# Fitting a minibinder to a Corynebacterium UPF0102 protein

How do you cover a surface that mixes oily side chains, charged groups and exposed backbone? Nonpolar patches benefit from being buried, but each polar group that loses its water needs a new partner. That is the problem posed by this site on the UPF0102 protein HMPREF0299_6712 from Corynebacterium.

The target sequence: MNQPLQQTPEPSATPPKPRPRRQPRSTNRAYRSHLAHRVGELGEATAAQFYRDEGYRILARNVRYPVGELDVIARAPDPNSTIVFIEVKTRTTLDFGIAEAVTPRKLHRMHRAAYRWLTERHVPWSEVRFDVVAIYLDPTGLASVQRYIGVDDGAR

The starting minibinder, 78 residues long: MSLDKKVTVRFKAPNSNQEFVIQARLSDLLKGGLGRFLEYIKAYEKEAKEKGIRDTIFENITLEQLEELDEAAKKARK

Predicted starting complex, target first:
């Protein structure tokens, strides 16, 4: 049996010297993960409020299926009462290229989740639309929204 | 002018499926956010122009009012 070309990692020959007390790594990782989750929640709430301010009615948020997820679902105020499925990206820096942040795979998963949601709730399918929004939240209270409306009209 | 008022600058065009929006509460702009707000307007204006979006819509404030607030803030610091 051939041994791997890679040798077993050499064990530490001496214990490390004590260092000044610092925050444990597991605590810092948990803190950063909590902050990232809080930022995403704030971004989603900001997106929902942005649509609500434009006259949309929020129907659901954070819908999860094995086949995919839907961040925000809204009914448009137009005569067709279009159902809009909104993907929310929350950014901590101002950047551009939002359409490139939604891969064909992600869009496919959104389509599958949307179909499941509409079918389960018996929502009429007269019109559907998929939007992508990037929310940038500045610590000074600024909000930036980059919106791509109707990223795939084929979802009908 | 209400300090809770949302100030909005919107870059959109009738035939574009893209738009850029910058919002802040007036109170946040007055607390020191105005400089960054103007910087973001400039950055978004450049990006919108590259995408053929030429209409800029000011909601609940005008450009002239923003410039007046900026000048007042600069004088208050000096």
């Amino acid at each position: 049996m051939n041994q791997p070309l890679q040798q077993t990692p050499e064990p530490s020959a001496t214990p490390p010297k004590p260092r000044p007390r610092r925050q444990p790594r597991s605590t810092n990782r948990a803190y950063r993960s909590h902050l990232a989750h809080r930022v995403g929640e704030l971004g989603e709430a900001t997106a929902a409020q942005f649509y609500r301010d434009e006259g949309y009615r929020i129907l659901a948020r954070n819908v999860r299926y094995p086949v995919g997820e839907l961040d925000v679902i809204a009914r448009a105020p137009d005569p067709n009462s279009t159902i809009v499925f909104i993907e929310v990206k929350t950014r901590t820096t101002l950047d551009f290229g939002i359409a490139e942040a939604v891969t064909p795979r992600k869009l496919h998963r959104m389509h599958r989740a949307a179909y499941r949601w509409l079918t389960e709730r018996h929502v009429p399918w007269s019109e559907v639309r998929f939007d992508v929004v990037a929310i940038y939240l500045d610590p000074t209270g600024l909000a930036s929204v980059q919106r791509y409306i109707g990223v795939d009209d084929g979802a009908r | 002018m209400s300090l809770d008022k949302k100030v909005t600058v919107r870059f959109k065009a009738p035939n574009s499926n893209q738009e850029f929006v910058i919002q802040a509460r007036l109170s946040d702009l007055l607390k020191g956010g105005l400089g960054r707000f103007l910087e973001y307007i400039k950055a978004y204006e450049k990006e919108a122009k590259e995408k053929g979006i030429r209409d800029t819509i000011f909601e609940n404030i005008t450009l002239e009012q923003l410039e007046e607030l900026d000048e007042a803030a600069k004088k208050a610091r000096k």

All structures and binding outcomes here are computed predictions, not measurements.

The binder begins with its second strand paired to a target strand and its second helix lying alongside. Each mutant makes replacements in the baseline, the best binder so far.

## 1. Y40Q and T56I

Binder Y40, on the second helix, rests against target L94 and L142 and hydrogen-bonds to D138. Binder T56, on the third strand, has no lasting target contact. This mutant is flagged as probably far looser than the baseline and is dropped. No reliable complex emerges, so losing the tyrosine ring is only one possible cause.

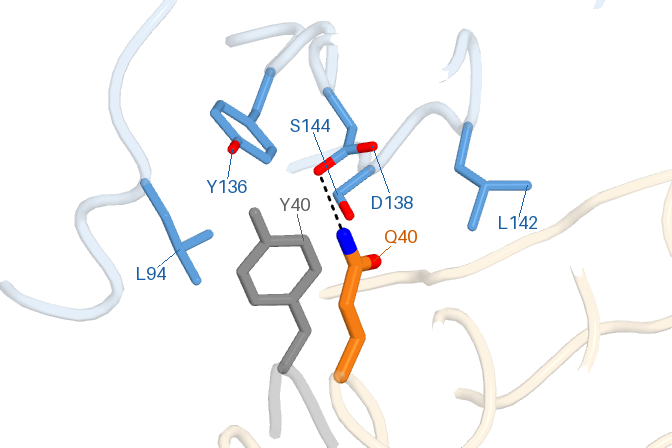
Y40Q near target L94, D138 and L142, with the old side chain gray, the new one orange and target residues blue. In every panel, a dashed line is a polar contact in that particular model; only those that persist from model to model count as bonds in the text.

## 2. R36P, Y40R and Y44M

These replacements take in Y40 and two helix neighbors: R36 forms a salt bridge with target D138, while Y44 touches target L94 and F96 and hydrogen-bonds to S144. The predicted consequence for complex formation is little or no difference, so the baseline stays.

R40 takes over the bridge to target D138 and bonds to S144, while M44 keeps only F96. The relocated arginine may offset what is lost.

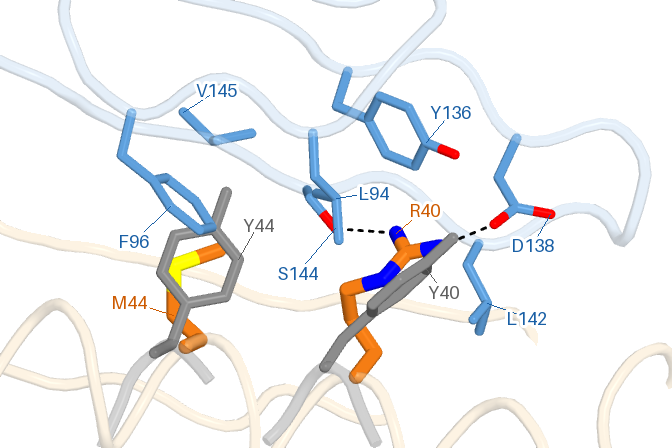
Y40R and Y44M among target L94, F96, D138 and S144.

## 3. R36Y and F37V

Binder R36 pairs with target D138, and its neighbor F37 leans on target L142. In simulations, this mutant binds far less favorably than the baseline. Its placement is uncertain, but removing a charge pair while shrinking a hydrophobic side chain could unseat the helix.

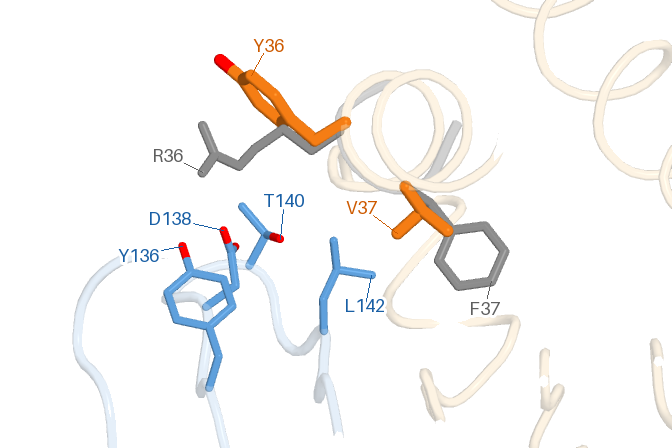
R36Y and F37V laid onto the earlier pose, near target D138 and L142.

## 4. E19K and Y40Q

Binder E19, on the second strand, holds target R147 through backbone pairing and a salt bridge, though it lies near acidic E54. Binder Y40 touches target L94, D138 and L142. Against the baseline, the predicted binding outcome is a loss.

The binder shifts. K19 pairs with the backbone of target I149, Q40 bonds to target S144, and K6 trades its bridge to target D53 for one to E54, which binder R10 releases. Repulsion between the new lysine and target R147 may drive the move.

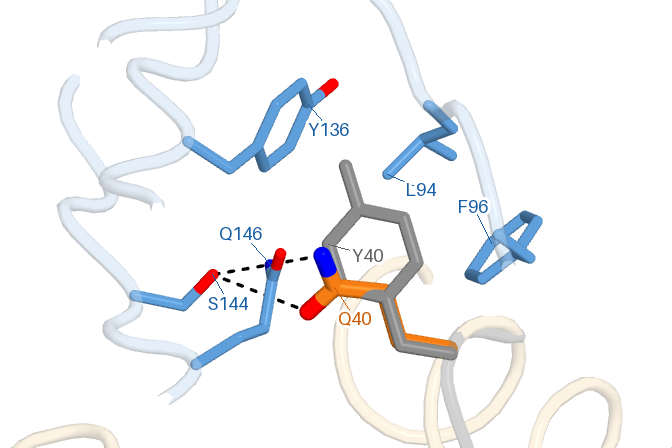
Y40Q near target L94, F96 and S144, with the old binder laid onto the new pose.

## 5. Q18L, Y40Q and Y44F

On the binder's strand, Q18 touches target Y148. On its helix, Y40 and Y44 share target L94 and hydrogen-bond to D138 and S144, respectively. The prediction is probably tighter binding, and this mutant becomes the baseline.

L18 covers target Q146 as well as Y148. F44 extends its packing to target Y136 and V145, while Q40 supplies the hydrogen bond to S144. Plausibly, the ring fits better without its hydroxyl and glutamine inherits the polar job, though no single replacement can claim the credit.

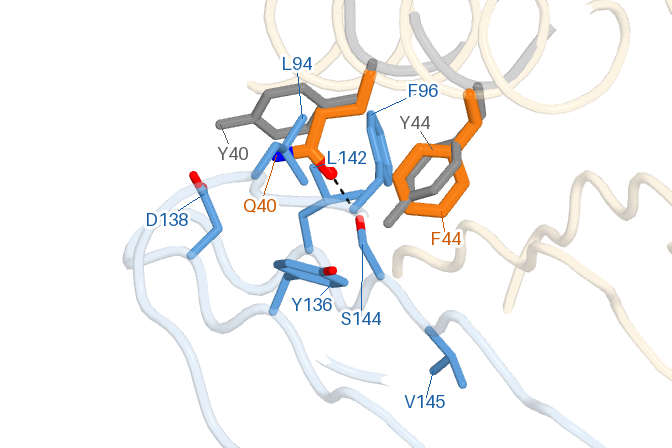
Y44F and Y40Q among target L94, F96, Y136, S144 and V145.

## 6. E19Q and V21L

Binder E19 bridges to target R147, while V21 sits against target F50 and pairs with the backbone of V145. The computed effect on complex formation is a loss.

The strand changes register, meaning it lines up with different partners: Q19 pairs with target I149, and L21 with target R147. The missing salt bridge may have helped fix the alignment, or leucine may fit valine's place poorly.

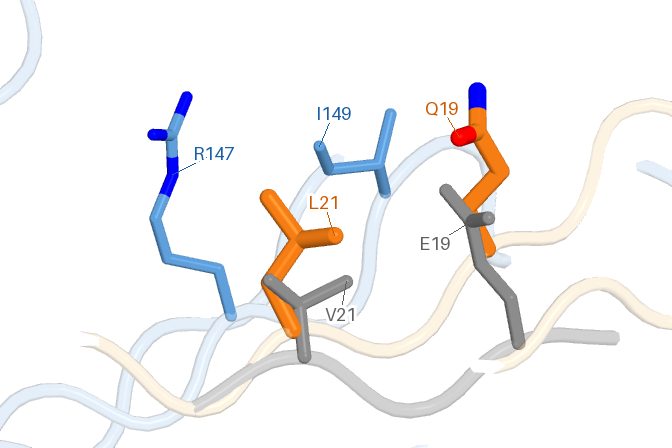
E19Q and V21L beside target R147 and I149, with the old binder laid onto the new pose.

## 7. K6E, A24L and E47K

Binder K6, on the first strand, bridges to target D53. A24 grazes target L142, and E47 rests on target F96. The modelled mutant binds much less favorably than the baseline, with no dependable arrangement. Glutamate could repel target D53, and leucine could crowd the space alanine occupies.

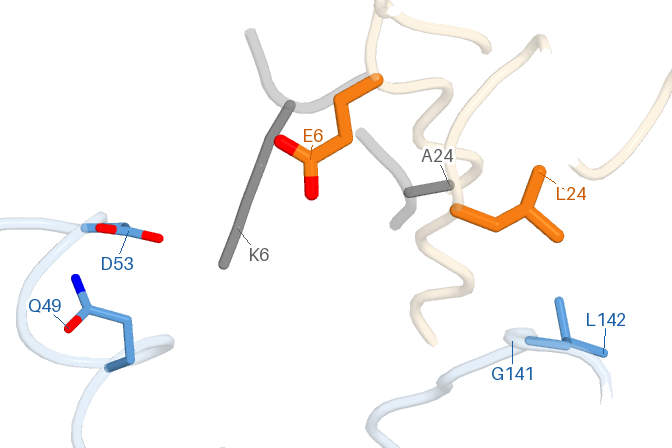
A24L and K6E with target D53, G141 and L142.

## 8. E19T and F20T

Binder E19 pairs with target R147, and F20 lies against target Q146. Compared with the baseline, the expected binding outcome is a loss.

In a changed pose, T20 touches target Q146 and Y148, and T19 pairs with target I149. Threonine generally suits strands, but it offers neither the charge nor the ring that may hold this one in place.

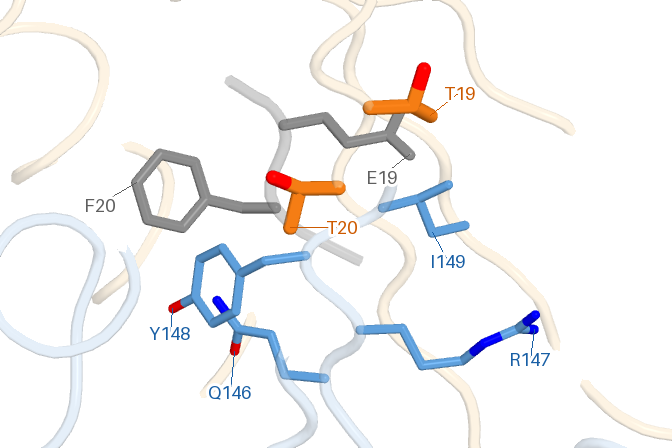
E19T and F20T along target Q146 to I149, with the old binder laid onto the new pose.

## 9. L18Q, Q40E and F44Y

Binder L18 covers target Q146 and Y148, Q40 bonds to target S144, and F44 nestles among target L94, F96 and Y136. The prediction flags this mutant as probably much looser than the baseline.

The binder settles differently, with E40 and Y44 both bonding to target Q146 and Q18 making only glancing contacts. Two replacements restore starting residues, which casts suspicion on the third, an acid introduced near target D138.

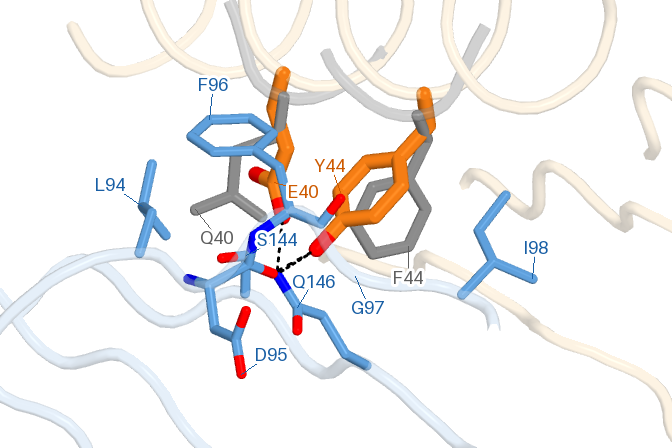
F44Y and Q40E near target L94, F96 and Q146, with the old binder laid onto the new pose.

## 10. L18H and F44Y

Binder L18 spans target Q146 and Y148, while F44 reaches as far as target Y136 and V145. For complex formation, the predicted consequence is a loss.

H18 keeps only target Y148. Y44 regains its bond to target S144 but gives up Y136 and V145, and binder I22 and Q40 leave target L142. The hydrogen bond apparently fails to repay the lost packing.

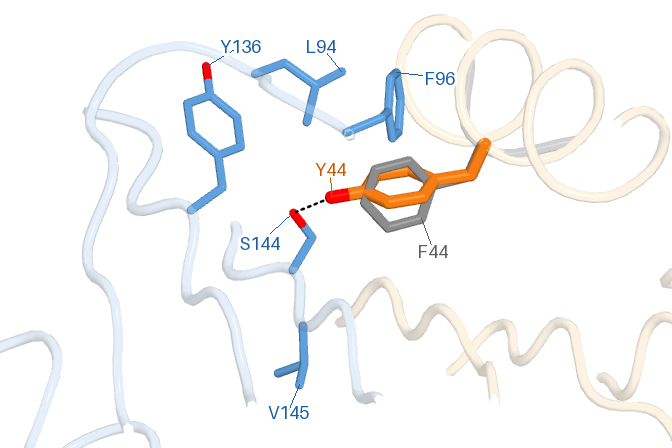
F44Y among target L94, F96, Y136, S144 and V145.

## 11. K6Y and F44V

Binder K6 bridges to target D53, and F44 covers the patch around target L94 and F96. Simulated binding is less favorable than for the baseline.

The pose changes. Y6 touches target F50 and hydrogen-bonds to D53, but V44 meets only target Q146. Valine is probably too short to stand in for the ring, and the lost charge may matter too.

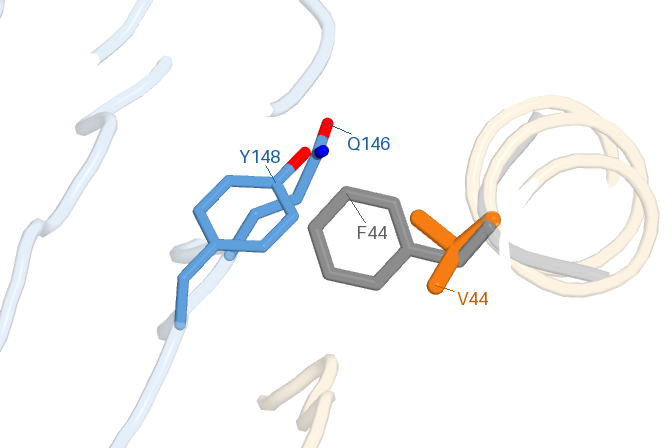
F44V near target Q146 and Y148, with the old binder laid onto the new pose.

## 12. N17D and L18K

Binder N17, in the loop before the second strand, hydrogen-bonds to the backbone of target I149, while L18 rests on target Q146 and Y148. The computed outcome is a large loss of binding relative to the baseline.

In the new pose, both residues merely brush the target. Aspartate's side chain cannot donate a hydrogen bond as asparagine's can, and lysine brings charge to a packing position, so either could loosen this end.

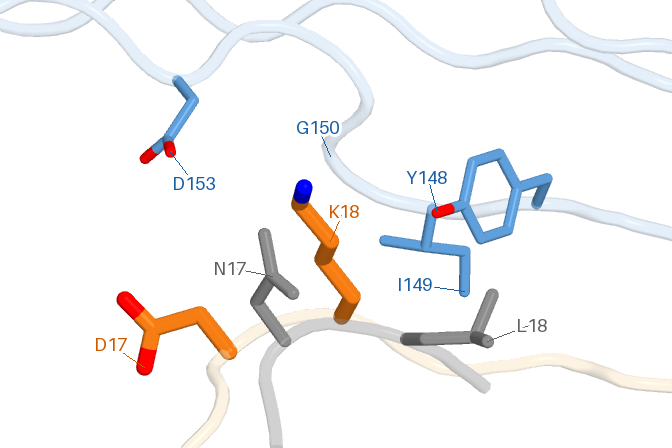
N17D and L18K near target Y148, I149 and D153, with the old binder laid onto the new pose.

## 13. R10M, Q23V and A24W

Binder R10 bridges to target E54, Q23 touches target F50 and pairs with A143, and A24 skims target L142. This mutant is flagged as probably far looser than the baseline. There is no trustworthy complex to explain why, though tryptophan's bulk and the lost salt bridge are reasonable suspects.

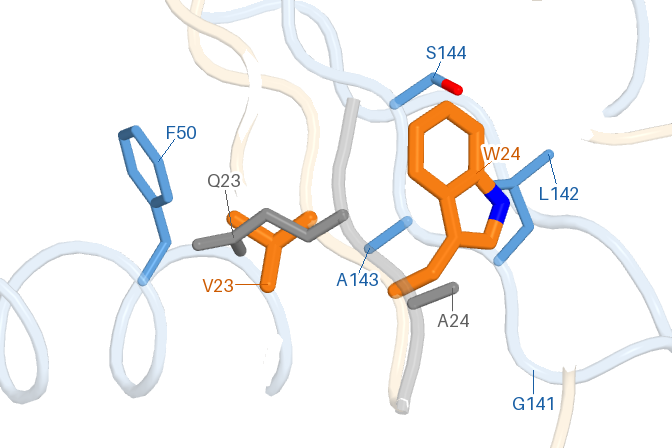
Q23V and A24W laid onto the earlier pose, near target F50, L142 and A143.

## 14. G33A and K51R

Binder G33 and K51 both belong to the second helix, and neither consistently touches the target. The predicted effect on complex formation is a gain, making this mutant the baseline.

R51 bridges to target E100 and hydrogen-bonds to Y148. A33 brushes target L142, which binder I22 and Q40 no longer touch. Arginine's broad, charged tip may reach partners that lysine misses, while alanine may steady the helix.

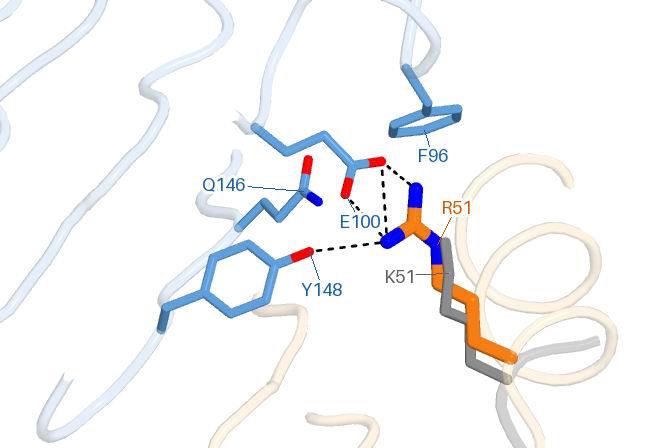
K51R with target F96, E100, Q146 and Y148.

## 15. E19S, A24T and A43E

Binder E19 bridges to target R147. A24 lightly touches target L142, as A43 does target L94 and F96. In simulations, this mutant binds far less favorably than the baseline.

S19 keeps the backbone pairing but loses the salt bridge. T24 presses on target L142 and E43 on target L94, while binder L18, F44 and R51 lose contacts. Breaking a charge pair and placing an acid on an oily patch are both likely costs.

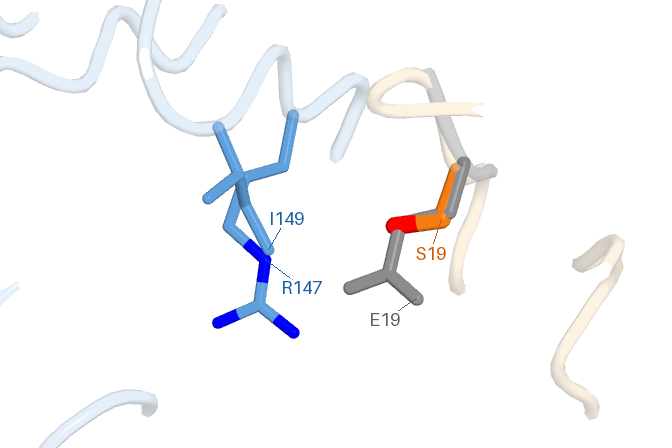
E19S beside target R147 and I149.

## 16. L18Q, R51N and F58E

Binder L18 covers target Q146 and Y148, R51 engages target E100 and Y148, and F58, on the third strand, has no regular target partner. With the baseline as reference, the predicted binding outcome is a large loss.

Q18 retains only target Y148, N51 just grazes target I98, and binder F44 leaves target L94. E58 also stays clear of the target, but its charge might disturb the binder's own fold.

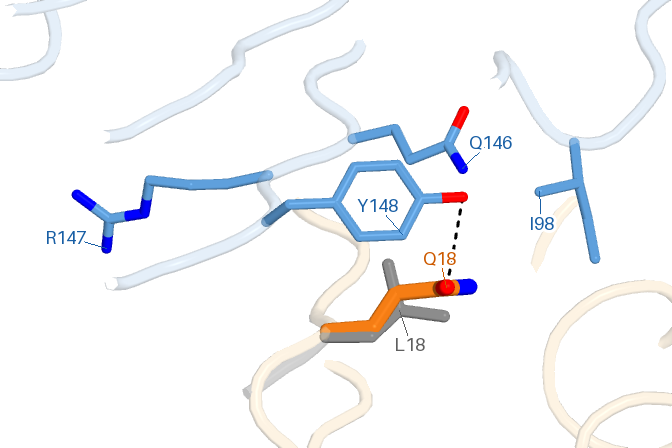
L18Q near target Q146, R147 and Y148.

## 17. K6N, E19L and F37E

Binder K6 and E19 bridge to target D53 and R147, respectively, and F37 leans on target L142. The prediction is probably much looser binding, so the baseline stands. No credible complex forms, perhaps because these charge pairs vanish just as a hydrophobic contact turns acidic.

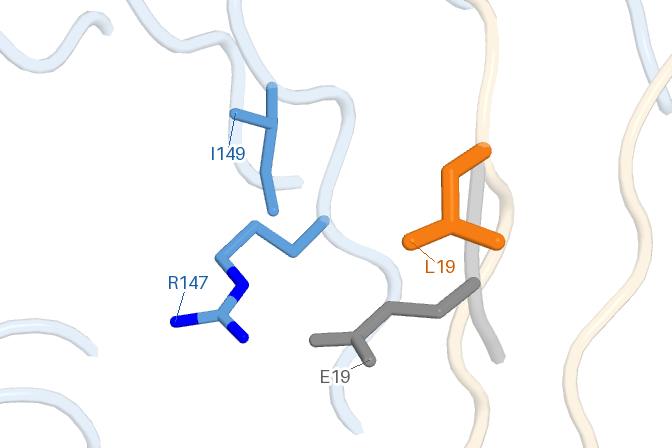
E19L beside target R147 and I149.

## What this target wants

The best design is mutant 14, which carries Q18L, G33A, Y40Q, Y44F and K51R. It is predicted to bind far better than the starting design, with a confidently modelled interface.

Its sequence: MSLDKKVTVRFKAPNSNLEFVIQARLSDLLKGALGRFLEQIKAFEKEAKERGIRDTIFENITLEQLEELDEAAKKARK

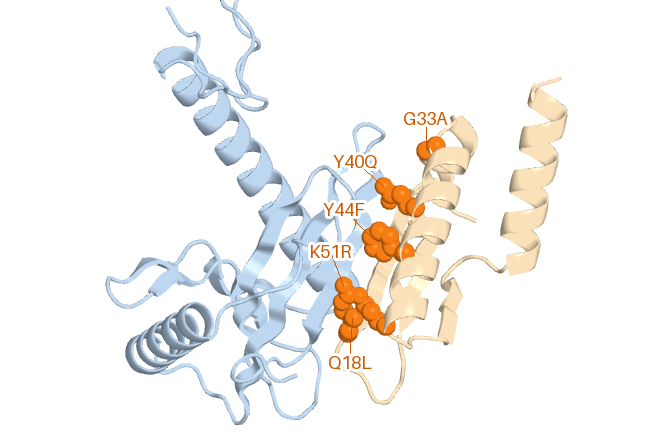
The final complex, with the target pale blue, the binder pale orange and side chains that differ from the start as orange spheres.

Because replacements always come in groups, preferences at single positions are inferences. Along the binder's pairing strand and its preceding loop, the predictions favor a hydrogen-bonding asparagine at 17, leucine at 18, an acid at 19 facing target R147, and the hydrophobic F20 and V21.

On the helix, they favor phenylalanine at 37 against target L142 and at 44 against target L94, F96 and Y136, with glutamine at 40 serving target S144. That glutamine improves a design only in company with L18 and F44. Basic binder residues at 6, 10, 36 and 51 meet target D53, E54, D138 and E100, respectively.

The predictions disfavor combinations that break those charge pairs without a substitute, enlarge position 24, make 18 polar, shrink 44 with no compensating contacts, or put acids against the target's hydrophobic patch.